# Side-chain swaps in a minibinder against a phosphotransferase IIA component

The starting design was a helical minibinder of 75 residues, and it could not be placed on its target with any confidence. That target was the mannitol/fructose-specific IIA component (Ntr-type) of a Spirochaetota phosphotransferase system, possibly a single domain of the full protein.

Target sequence: MNLLDVLDKDLVKVPLNAIDKLGIIGELVDVVTKAKGYSSQQHDDILNAVLSRESLGSTGIGNGIAIPHAKTDAVDHVSMVVGISRIPVDFSSPDEVKSKIFFLVLAPSKEASAHVELLASIARTCTSQIFRRMLEQSKNRDEVVRLFME

Starting binder sequence: SLAEMYRRFQRALRAGDDERVMRLSADAAREVGFEPDMTRENNEDAKLDEVIRKAIWLMLFIELLRDIGEKRARQ

The two are predicted to dock like this:
């Protein structure tokens, strides 16, 4: 599964308003909850799953990028939320660079293969420094979508 | 054990033993019926900063270990 298969303008938020890791994860879960019309229970299950995964080892991958993610049957399909922060946030990245580009990835258990493939696709797509800089400078969700489509 | 799988993976990762890292990942993926596209190795992957590449591999391996743990708990 490629990130273009799941890119959805309604799942893009620019800018994120949170100032720390917990806030960033919560804000991203709020985006998908609102866009998909999830219940309060689904929201809590998703949030707890992402926080549980993050506690095993932070999902900062370097170059200003973090990919908080979880498998949870609270969602019905693989979903990707894109968030851009103006404030750098510490996700314990191996290069010690704080993150400004965020991808929340959620998948149900039945799509475990697609979940791992999507994580790898995101990392590979964001290899370009110019692309990352353009993402960080995006003003709105439409600009973000155009960057991936081009 | 999951702890031993993690320790073997980290040791291979620190040693720069990319072939063993790929074998350990493939073995873990097969235990849960999952075959990620680990054969899509190309010049773009080789261009990634080594620290970033290792972070990605470790992140993905942790996901596989969680899956294995859940599967084993159901047995």
């Amino acid at each position: 599964m490629n990130l273009l298969d799941v890119l959805d303008k309604d799942l893009v938020k620019v800018p994120l308003n949170a100032i720390d890791k917990l806030g960033i994860i919560g804000e991203l879960v709020d985006v998908v909850t609102k866009a998909k019309g999830y219940s309060s229970q689904q929201h809590d299950d998703i949030l707890n799953a992402v926080l549980s995964r993050e506690s095993l080892g932070s999902t900062g991958i370097g170059n200003g990028i973090a990919i908080p993610h979880a498998k949870t049957d609270a969602v019905d399909h693989v979903s990707m939320v894109v968030g851009i922060s103006r404030i750098p946030v510490d996700f314990s990245s191996p290069d010690e660079v704080k993150s400004k580009i965020f991808f929340l990835v959620l998948a149900p258990s039945k799509e475990a293969s697609a979940h791992v493939e999507l994580l790898a696709s995101i990392a590979r797509t964001c290899t370009s420094q110019i692309f990352r800089r353009m993402l960080e400078q995006s003003k709105n969700r439409d600009e973000v979508v155009r960057l991936f489509m081009e | 054990s999951l702890a031993e799988m993690y320790r073997r993976f980290q040791r291979a990762l620190r040693a720069g033993d990319d072939e063993r890292v790929m074998r350990l990942s493939a073995d873990a993926a097969r235990e849960v019926g999952f075959e990620p596209d680990m054969t899509r190795e190309n010049n773009e992957d080789a261009k990634l900063d080594e620290v970033i590449r290792k972070a990605i591999w470790l992140m993905l391996f942790i996901e596989l270990l969680r899956d294995i743990g859940e599967k084993r708990a159901r047995q």

All structures and changes in binding came from computation, and none was measured.

## Step 1

The binder received leucine in place of Asp37 on helix 3, with asparagine in place of Ile56 and alanine in place of Glu63 on helix 4. The old residues had no assignable contacts. The variant scored below the start and was dropped. Its placement was also uncertain, so contacts could not explain the decline.

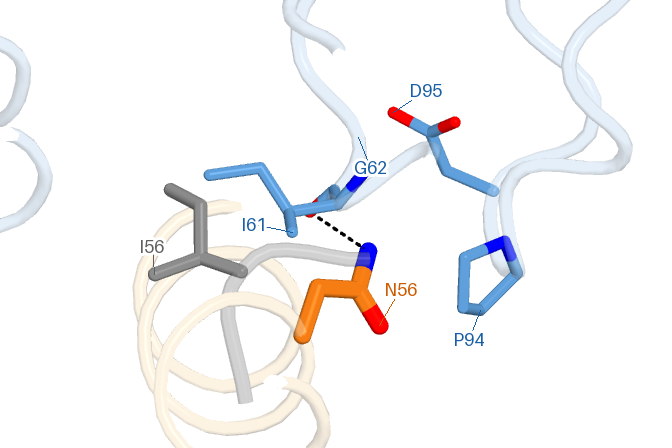
Asparagine in place of Ile56 near target Ile61, Gly62, Pro94 and Asp95, with the old binder laid onto the new pose (old side chain gray, new orange, target residues blue). In every panel, a dashed line is a polar contact in that particular model; the text goes by what most predictions agree on, which may be fewer bonds.

## Step 2

The next swap, again on the unplaced starting design, was aspartate in place of Glu63. It was predicted to strengthen binding greatly, and this became the best design so far. The binder now had a defined position, with Asp63 forming a salt bridge to target Arg53 and a hydrogen bond to target His69. Aspartate keeps glutamate's charge but is one carbon shorter, so length probably decided the fit.

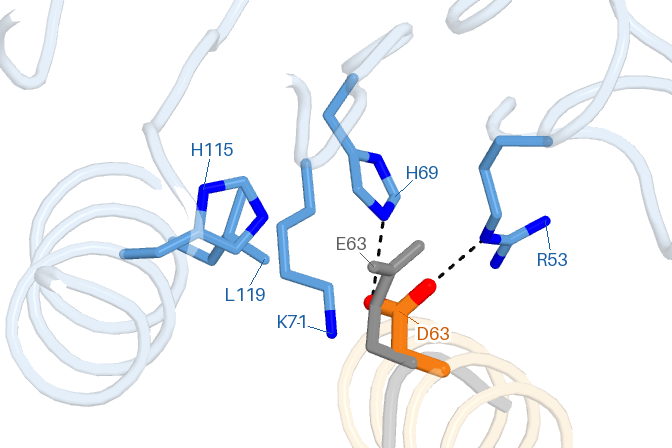
Aspartate in place of Glu63, with target Arg53, His69, Lys71, His115 and Leu119.

## Step 3

Histidine went in place of Ile52, which had rested against target Ile61 and Ala123, and glutamine in place of Asp63, the partner of target Arg53 and His69. The result was a far poorer predicted binder and was discarded. It no longer docked reliably. Glutamine restored glutamate's length at binder position 63, a plausible cause, though the histidine may also have fitted badly.

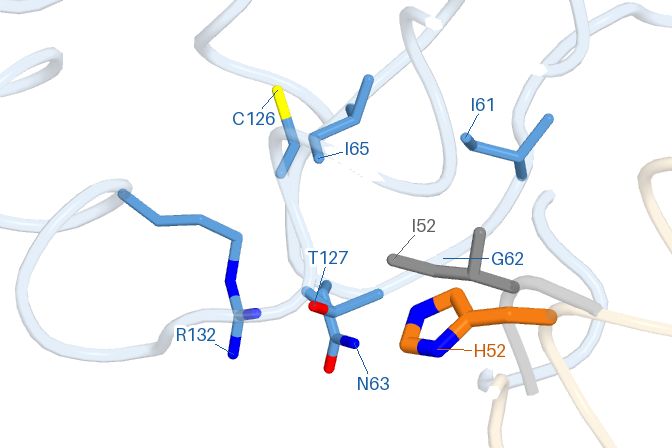
Histidine in place of Ile52, with target residues including Ile61, Gly62 and Asn63.

## Step 4

This step put tyrosine in place of Glu44, serine in place of Arg66 and tryptophan in place of Asp67. Glu44 had grazed target Arg124, Arg66 had hydrogen-bonded to target Ser52 and leaned on target Leu56, and Asp67 had formed a salt bridge with target Lys71.

Predicted binding was essentially unchanged, and the swaps were not kept. Tyr44 hydrogen-bonded to the backbone of target Ala120, Ser66 only brushed target Leu56, and Trp67 lay against target Lys71, Ala112 and His115. The new contacts may have offset the lost polar ones.

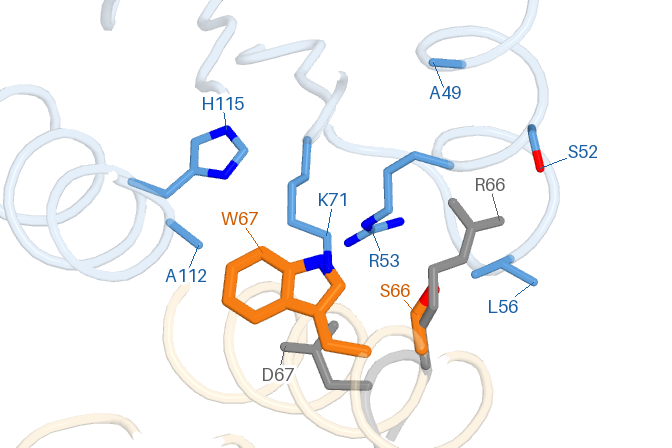
Tryptophan in place of Asp67 and serine in place of Arg66, with target residues including Ser52, Leu56, Lys71 and His115.

## Step 5

Helix 3 took valine in place of Asp37 and valine in place of Asp45. Neither aspartate had held a lasting contact with the target. The pair scored far above the best design so far and was carried forward.

Val37 packed against target Glu117, Val45 lightly touched target Ala120, and binder Met38 and Glu41 gained contact with target Val116. Removing unpaired charges probably let the helix settle onto this partly nonpolar surface, even though binder Glu41 came near the like charge of target Glu117.

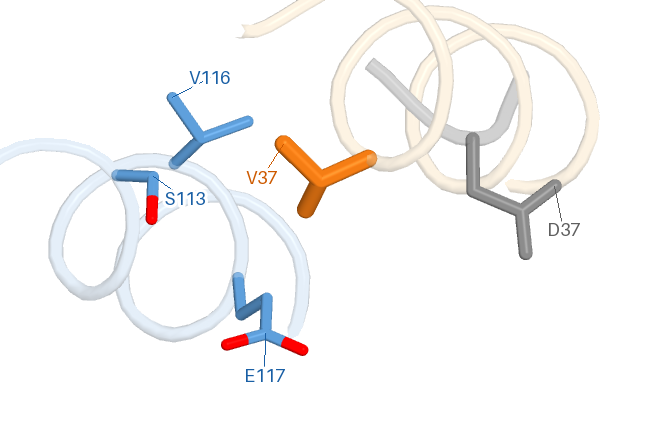
Valine in place of Asp37, with target Ser113, Val116 and Glu117.

## Step 6

Methionine was tried in place of Ile62, which had packed against target Arg53 and Leu56, along with lysine in place of Asp67, the salt-bridge partner of target Lys71. Together they were predicted to destabilize the complex severely and were dropped. No dependable pose remained. Repulsion between the lysines was one possible cause, and loss of isoleucine's compact shape another.

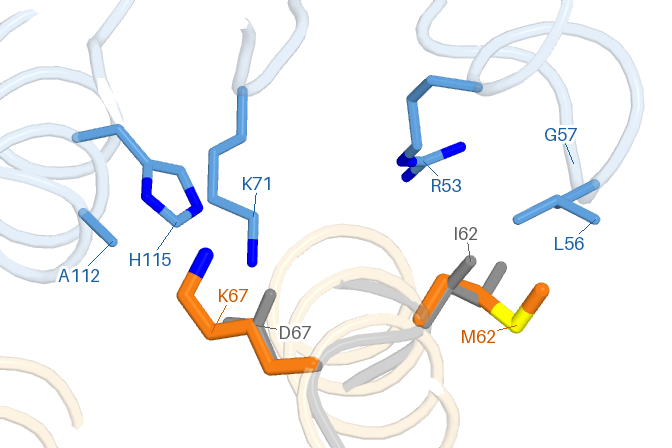
Methionine in place of Ile62 and lysine in place of Asp67, laid onto the earlier design's pose near target Arg53, Leu56 and Lys71.

## Step 7

Threonine went in place of Val37, which had sat against target Glu117. The variant scored about level with the best design so far, and valine stayed. Thr37 touched target Ser113 and Glu117. Threonine has nearly the same branched shape as valine, suggesting that a hydroxyl was tolerated when shape was preserved.

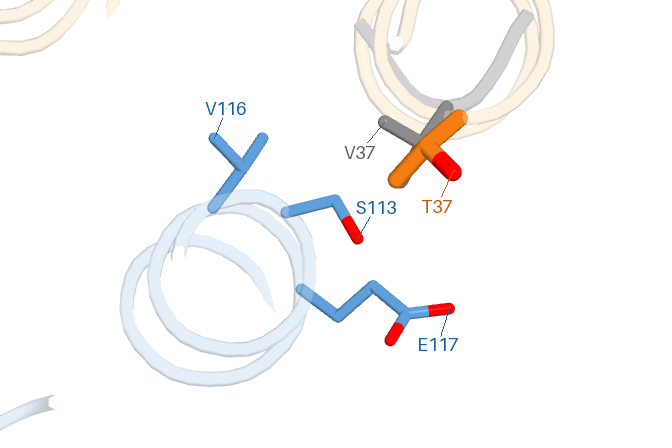
Threonine in place of Val37, with target Ser113, Val116 and Glu117.

## Step 8

The same position beside target Glu117 then took methionine in place of Val37. This swap was predicted to weaken binding and was not kept. Met37 reached target Ser113, Val116 and Glu117, but binder Glu41 and Leu60 lost target Val116, and binder Asp63 lost a hydrogen bond to target His115. The longer side chain seemed to gain local contact at the expense of the wider fit.

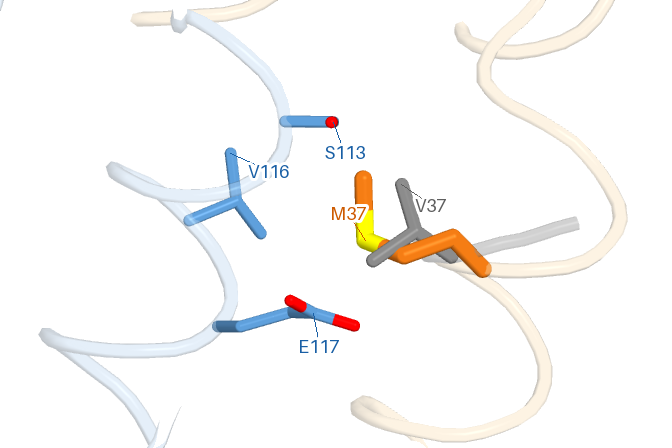
Methionine in place of Val37, with target Ser113, Val116 and Glu117.

## Step 9

The swaps were tyrosine in place of Phe34, methionine in place of Arg40 and tyrosine in place of Leu48. Phe34 had touched target Ala112 and Ser113, Arg40 had paired with target Glu117, and Leu48, in the loop between helices 3 and 4, had rested on target Ala123.

The variant scored far below the best design so far and was set aside. Tyr34 added contact with target Val116, and Tyr48 hydrogen-bonded to the target backbone at Ala123, Cys126 and Thr127. However, Met40 found no steady partner, and binder Met38 and Glu41 left target Val116. Losing the salt bridge and that packing may have outweighed the gains.

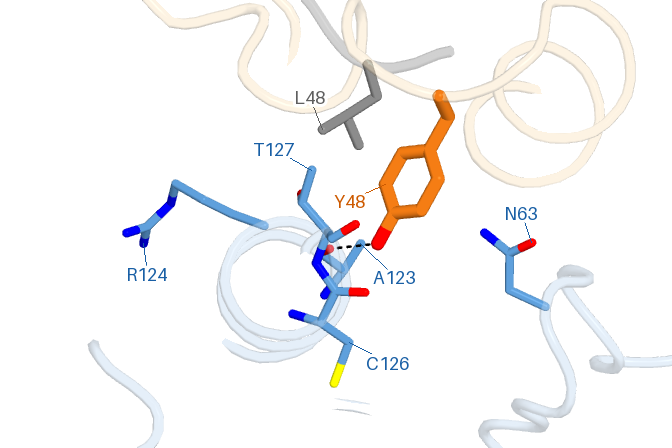
Tyrosine in place of Leu48, with target Asn63, Ala123, Arg124, Cys126 and Thr127.

## Step 10

Tryptophan went in place of Val45, which had only skimmed target Ala120. A much poorer predicted binder resulted, so valine was retained. Trp45 packed against target Ala120, but binder Arg40 lost its salt bridge to target Glu117, and binder Met38 and Glu41 lost target Val116. The large ring probably wedged helix 3 out of its preferred position.

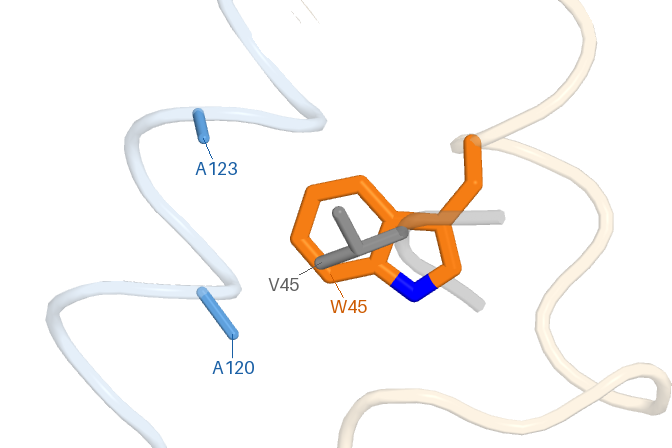
Tryptophan in place of Val45, with target Ala120 and Ala123.

## Step 11

This step combined alanine in place of Glu41, glutamate in place of Asp67 and lysine in place of Glu70. Glu41 had touched target Val116, Glu117 and Ala120 and formed a salt bridge with target Arg124. The other two acids had paired with target Lys71.

The predicted stability of the complex hardly moved, and the best design so far stood. Ala41 kept contact with target Val116, Glu67 preserved the bridge to target Lys71, and Lys70 brought a like charge near that lysine. Binder Glu44 took over the bridge to target Arg124, which, with less repulsion at target Glu117, may have balanced the losses.

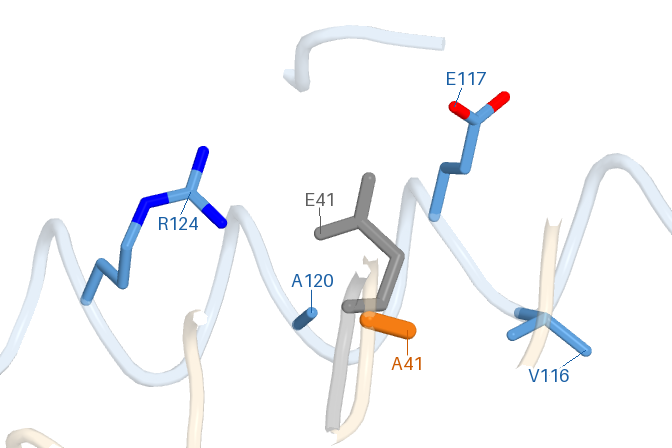
Alanine in place of Glu41, with target Val116, Glu117, Ala120 and Arg124.

## Step 12

Helix 4 received threonine in place of Ile52 and valine in place of Ile56. Ile52 had by now lain against target Gly62 and Asn63, and Ile56 against target Ile61 and Ala123. The swaps were predicted to stabilize the complex, and both were carried forward.

Thr52 hydrogen-bonded to target Asn63, Val56 stayed on target Ile61, and binder Met59 traded target Leu119 for target Ile67. Smaller side chains and a polar partner plausibly suited this target loop, though neither swap was tested alone.

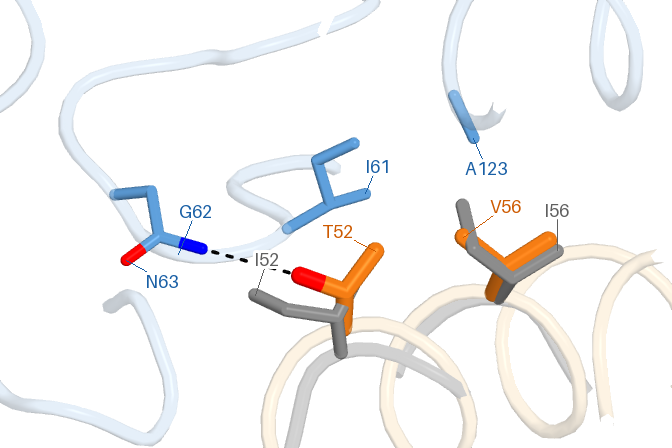
Threonine in place of Ile52 and valine in place of Ile56, with target Ile61, Gly62, Asn63 and Ala123.

## Step 13

Valine was tried in place of Leu60, which had packed against target Leu119. The swap was predicted to weaken binding sharply and was dropped. Val60 touched target Val116 instead, while binder Met59 moved from target Ile67 to target Leu119. Valine was probably too short to fill leucine's space, and it is also less favorable in a helix.

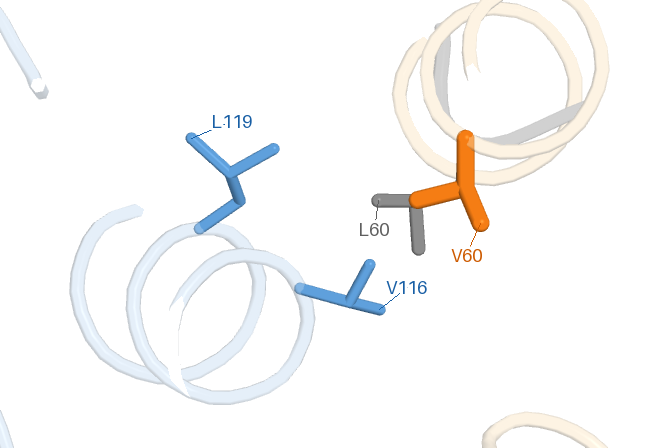
Valine in place of Leu60, with target Val116 and Leu119.

## Step 14

The binder took leucine in place of Phe34, glutamine in place of Met38 and asparagine in place of Asp63. Phe34 had touched target Ala112, Met38 had touched target Val116, and Asp63 had linked target Arg53 and His69.

This was a better predicted binder and became the best design so far. Leu34 kept the contact with target Ala112, Gln38 just reached target Val116, and binder Asn63 hydrogen-bonded to target Arg53 and His69. Binder Val37, Val45 and Met59 gained packing against target Glu117, Ala120 and Leu119, respectively. No single swap could be credited, but binder position 63 apparently did not need a charge.

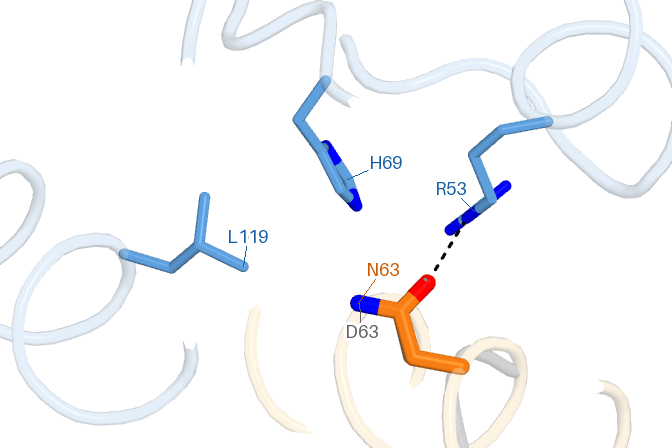
Asparagine in place of Asp63, with target Arg53, His69 and Leu119.

## Step 15

Valine went in place of Gln38, tryptophan in place of Leu48 and asparagine in place of Val51. Gln38 had grazed target Val116, Leu48 had covered target Ala123 and Arg124, and Val51 had met target Asp95.

The combination was predicted to destabilize the complex greatly and was discarded. Trp48 spread over target Asn63, Ala123, Cys126, Thr127 and Arg132, Asn51 brushed target Pro94, and Val38 had no lasting partner. Binder Leu34 and Val37 lost contacts, suggesting that bulk in the loop may have levered away the far end of helix 3.

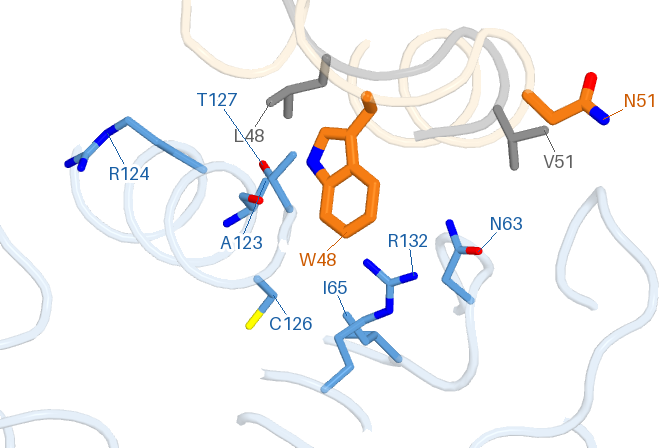
Tryptophan in place of Leu48 and asparagine in place of Val51, with target residues including Asn63, Ala123, Thr127 and Arg132.

## Step 16

The swaps were histidine in place of Arg40 and lysine in place of Glu41. The old residues had formed salt bridges with target Glu117 and Arg124, respectively. Scoring far below the best design so far, the variant was not kept. Neither new residue held on to the target, and binder Val37 lost target Ser113 and Glu117. Breaking the complementary charge pattern likely loosened helix 3.

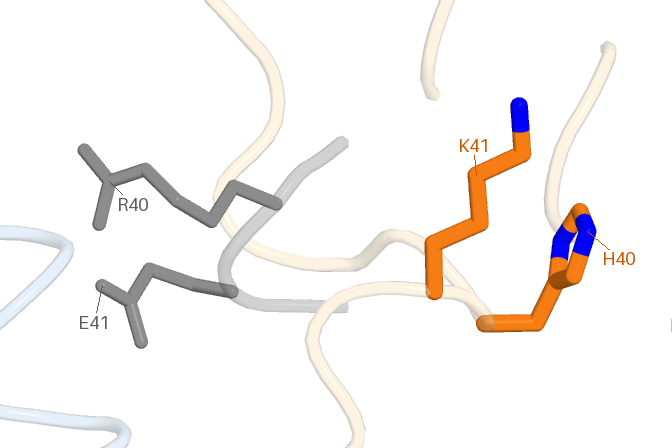
Lysine in place of Glu41 and histidine in place of Arg40, with the old binder laid onto the new pose.

## Step 17

Tryptophan was put in place of Ala55, and aspartate in place of Met59. Ala55 had sat against target Ile61 and Pro94. Met59 had nestled among target Thr59, Ile61, Ile67, His69 and Leu119, with its backbone hydrogen-bonded to target Arg53.

The pair was predicted to weaken binding greatly and was dropped. The binder shifted, with Trp55 against target Thr59, Gly60 and Ile61, and Asp59 bonded to target Arg53 and His69. Those polar links probably could not repay the lost nonpolar packing, and the tryptophan may have added crowding.

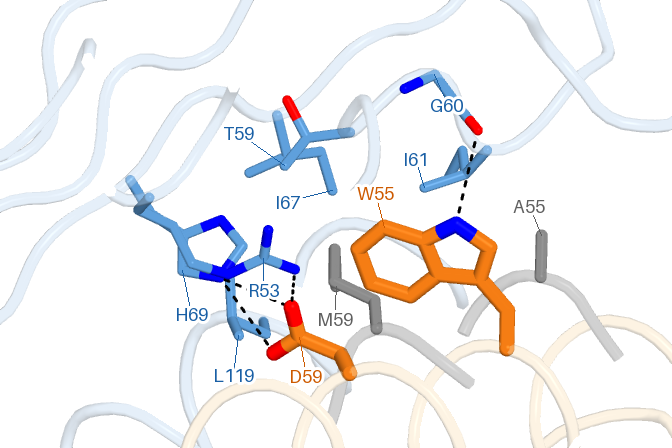
Aspartate in place of Met59 and tryptophan in place of Ala55, with target residues including Arg53, Ile61, Ile67 and His69.

## Step 18

Glutamate went in place of Gln38, at the edge of target Val116, and tyrosine in place of Asp67, which had paired with target Lys71. The variant was a far poorer predicted binder and was set aside. Glu38 made no steady contact, Tyr67 lay against target Lys71 without a salt bridge, and binder Leu34 and Val37 lost contacts. An aromatic residue at binder position 67 had been tolerated in step 4, so the added charge on helix 3 was a plausible but unproven cause.

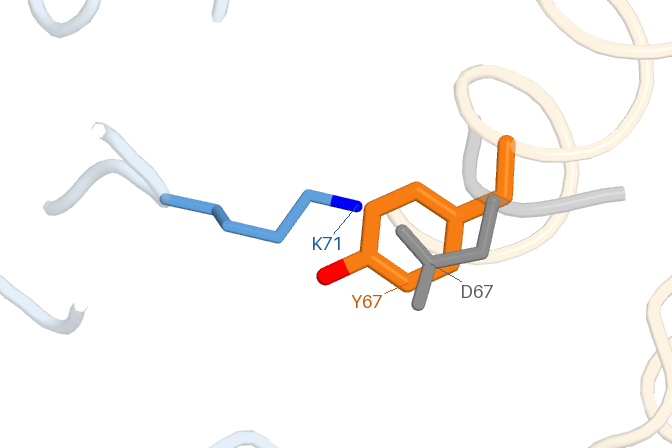
Tyrosine in place of Asp67, with target Lys71.

## The overall best design

The design from step 14 was the best overall: SLAEMYRRFQRALRAGDDERVMRLSADAAREVGLEPVQTRENNEVAKLDEVTRKAVWLMLFINLLRDIGEKRARQ

It scored far above the start and had a confidently modelled interface. Its changes from the start were Leu34, Val37, Gln38, Val45, Thr52, Val56 and Asn63.

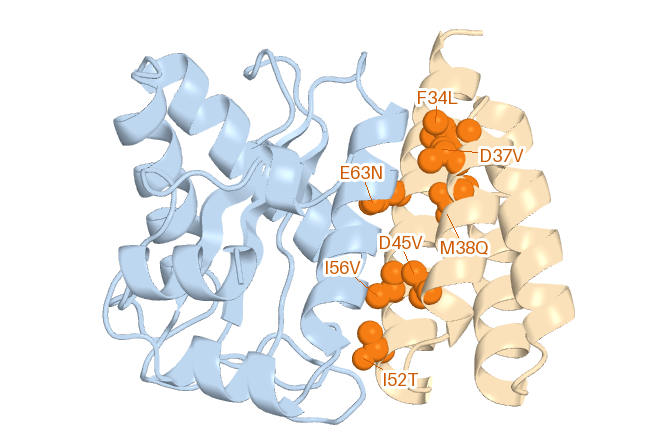
The whole final complex, with the target pale blue, the binder pale orange and the side chains that differ from the start as orange spheres.

## What this target wants from a binder

On binder helix 4, the predictions favored a short polar residue at position 63, aspartate or asparagine, facing target Arg53 and His69. Nearby they favored nonpolar Met59 and Leu60 against the patch formed by target Ile61, Ile67 and Leu119, and small residues at binder positions 52, 55 and 56 along the target loop. Binder Ile62 and Arg66 covered target Leu56. Acids at binder positions 67 and 70 met target Lys71, although each was replaceable in some combination.

On helix 3, the predictions favored compact, uncharged side chains: valine or threonine at 37 and valine at 45. Binder Arg40 and Glu41 complemented target Glu117 and Arg124, and variants that broke the Arg40 bridge scored far lower.

The clearest things to avoid, judged from single swaps, were glutamate at binder position 63, methionine at 37, tryptophan at 45 and valine at 60. Combined swaps also cast doubt on large aromatics at 48 or 55 and an acid at 59. Extra contacts at one position often came with losses elsewhere, and the predictions favored side chains that let both helices sit against the target together.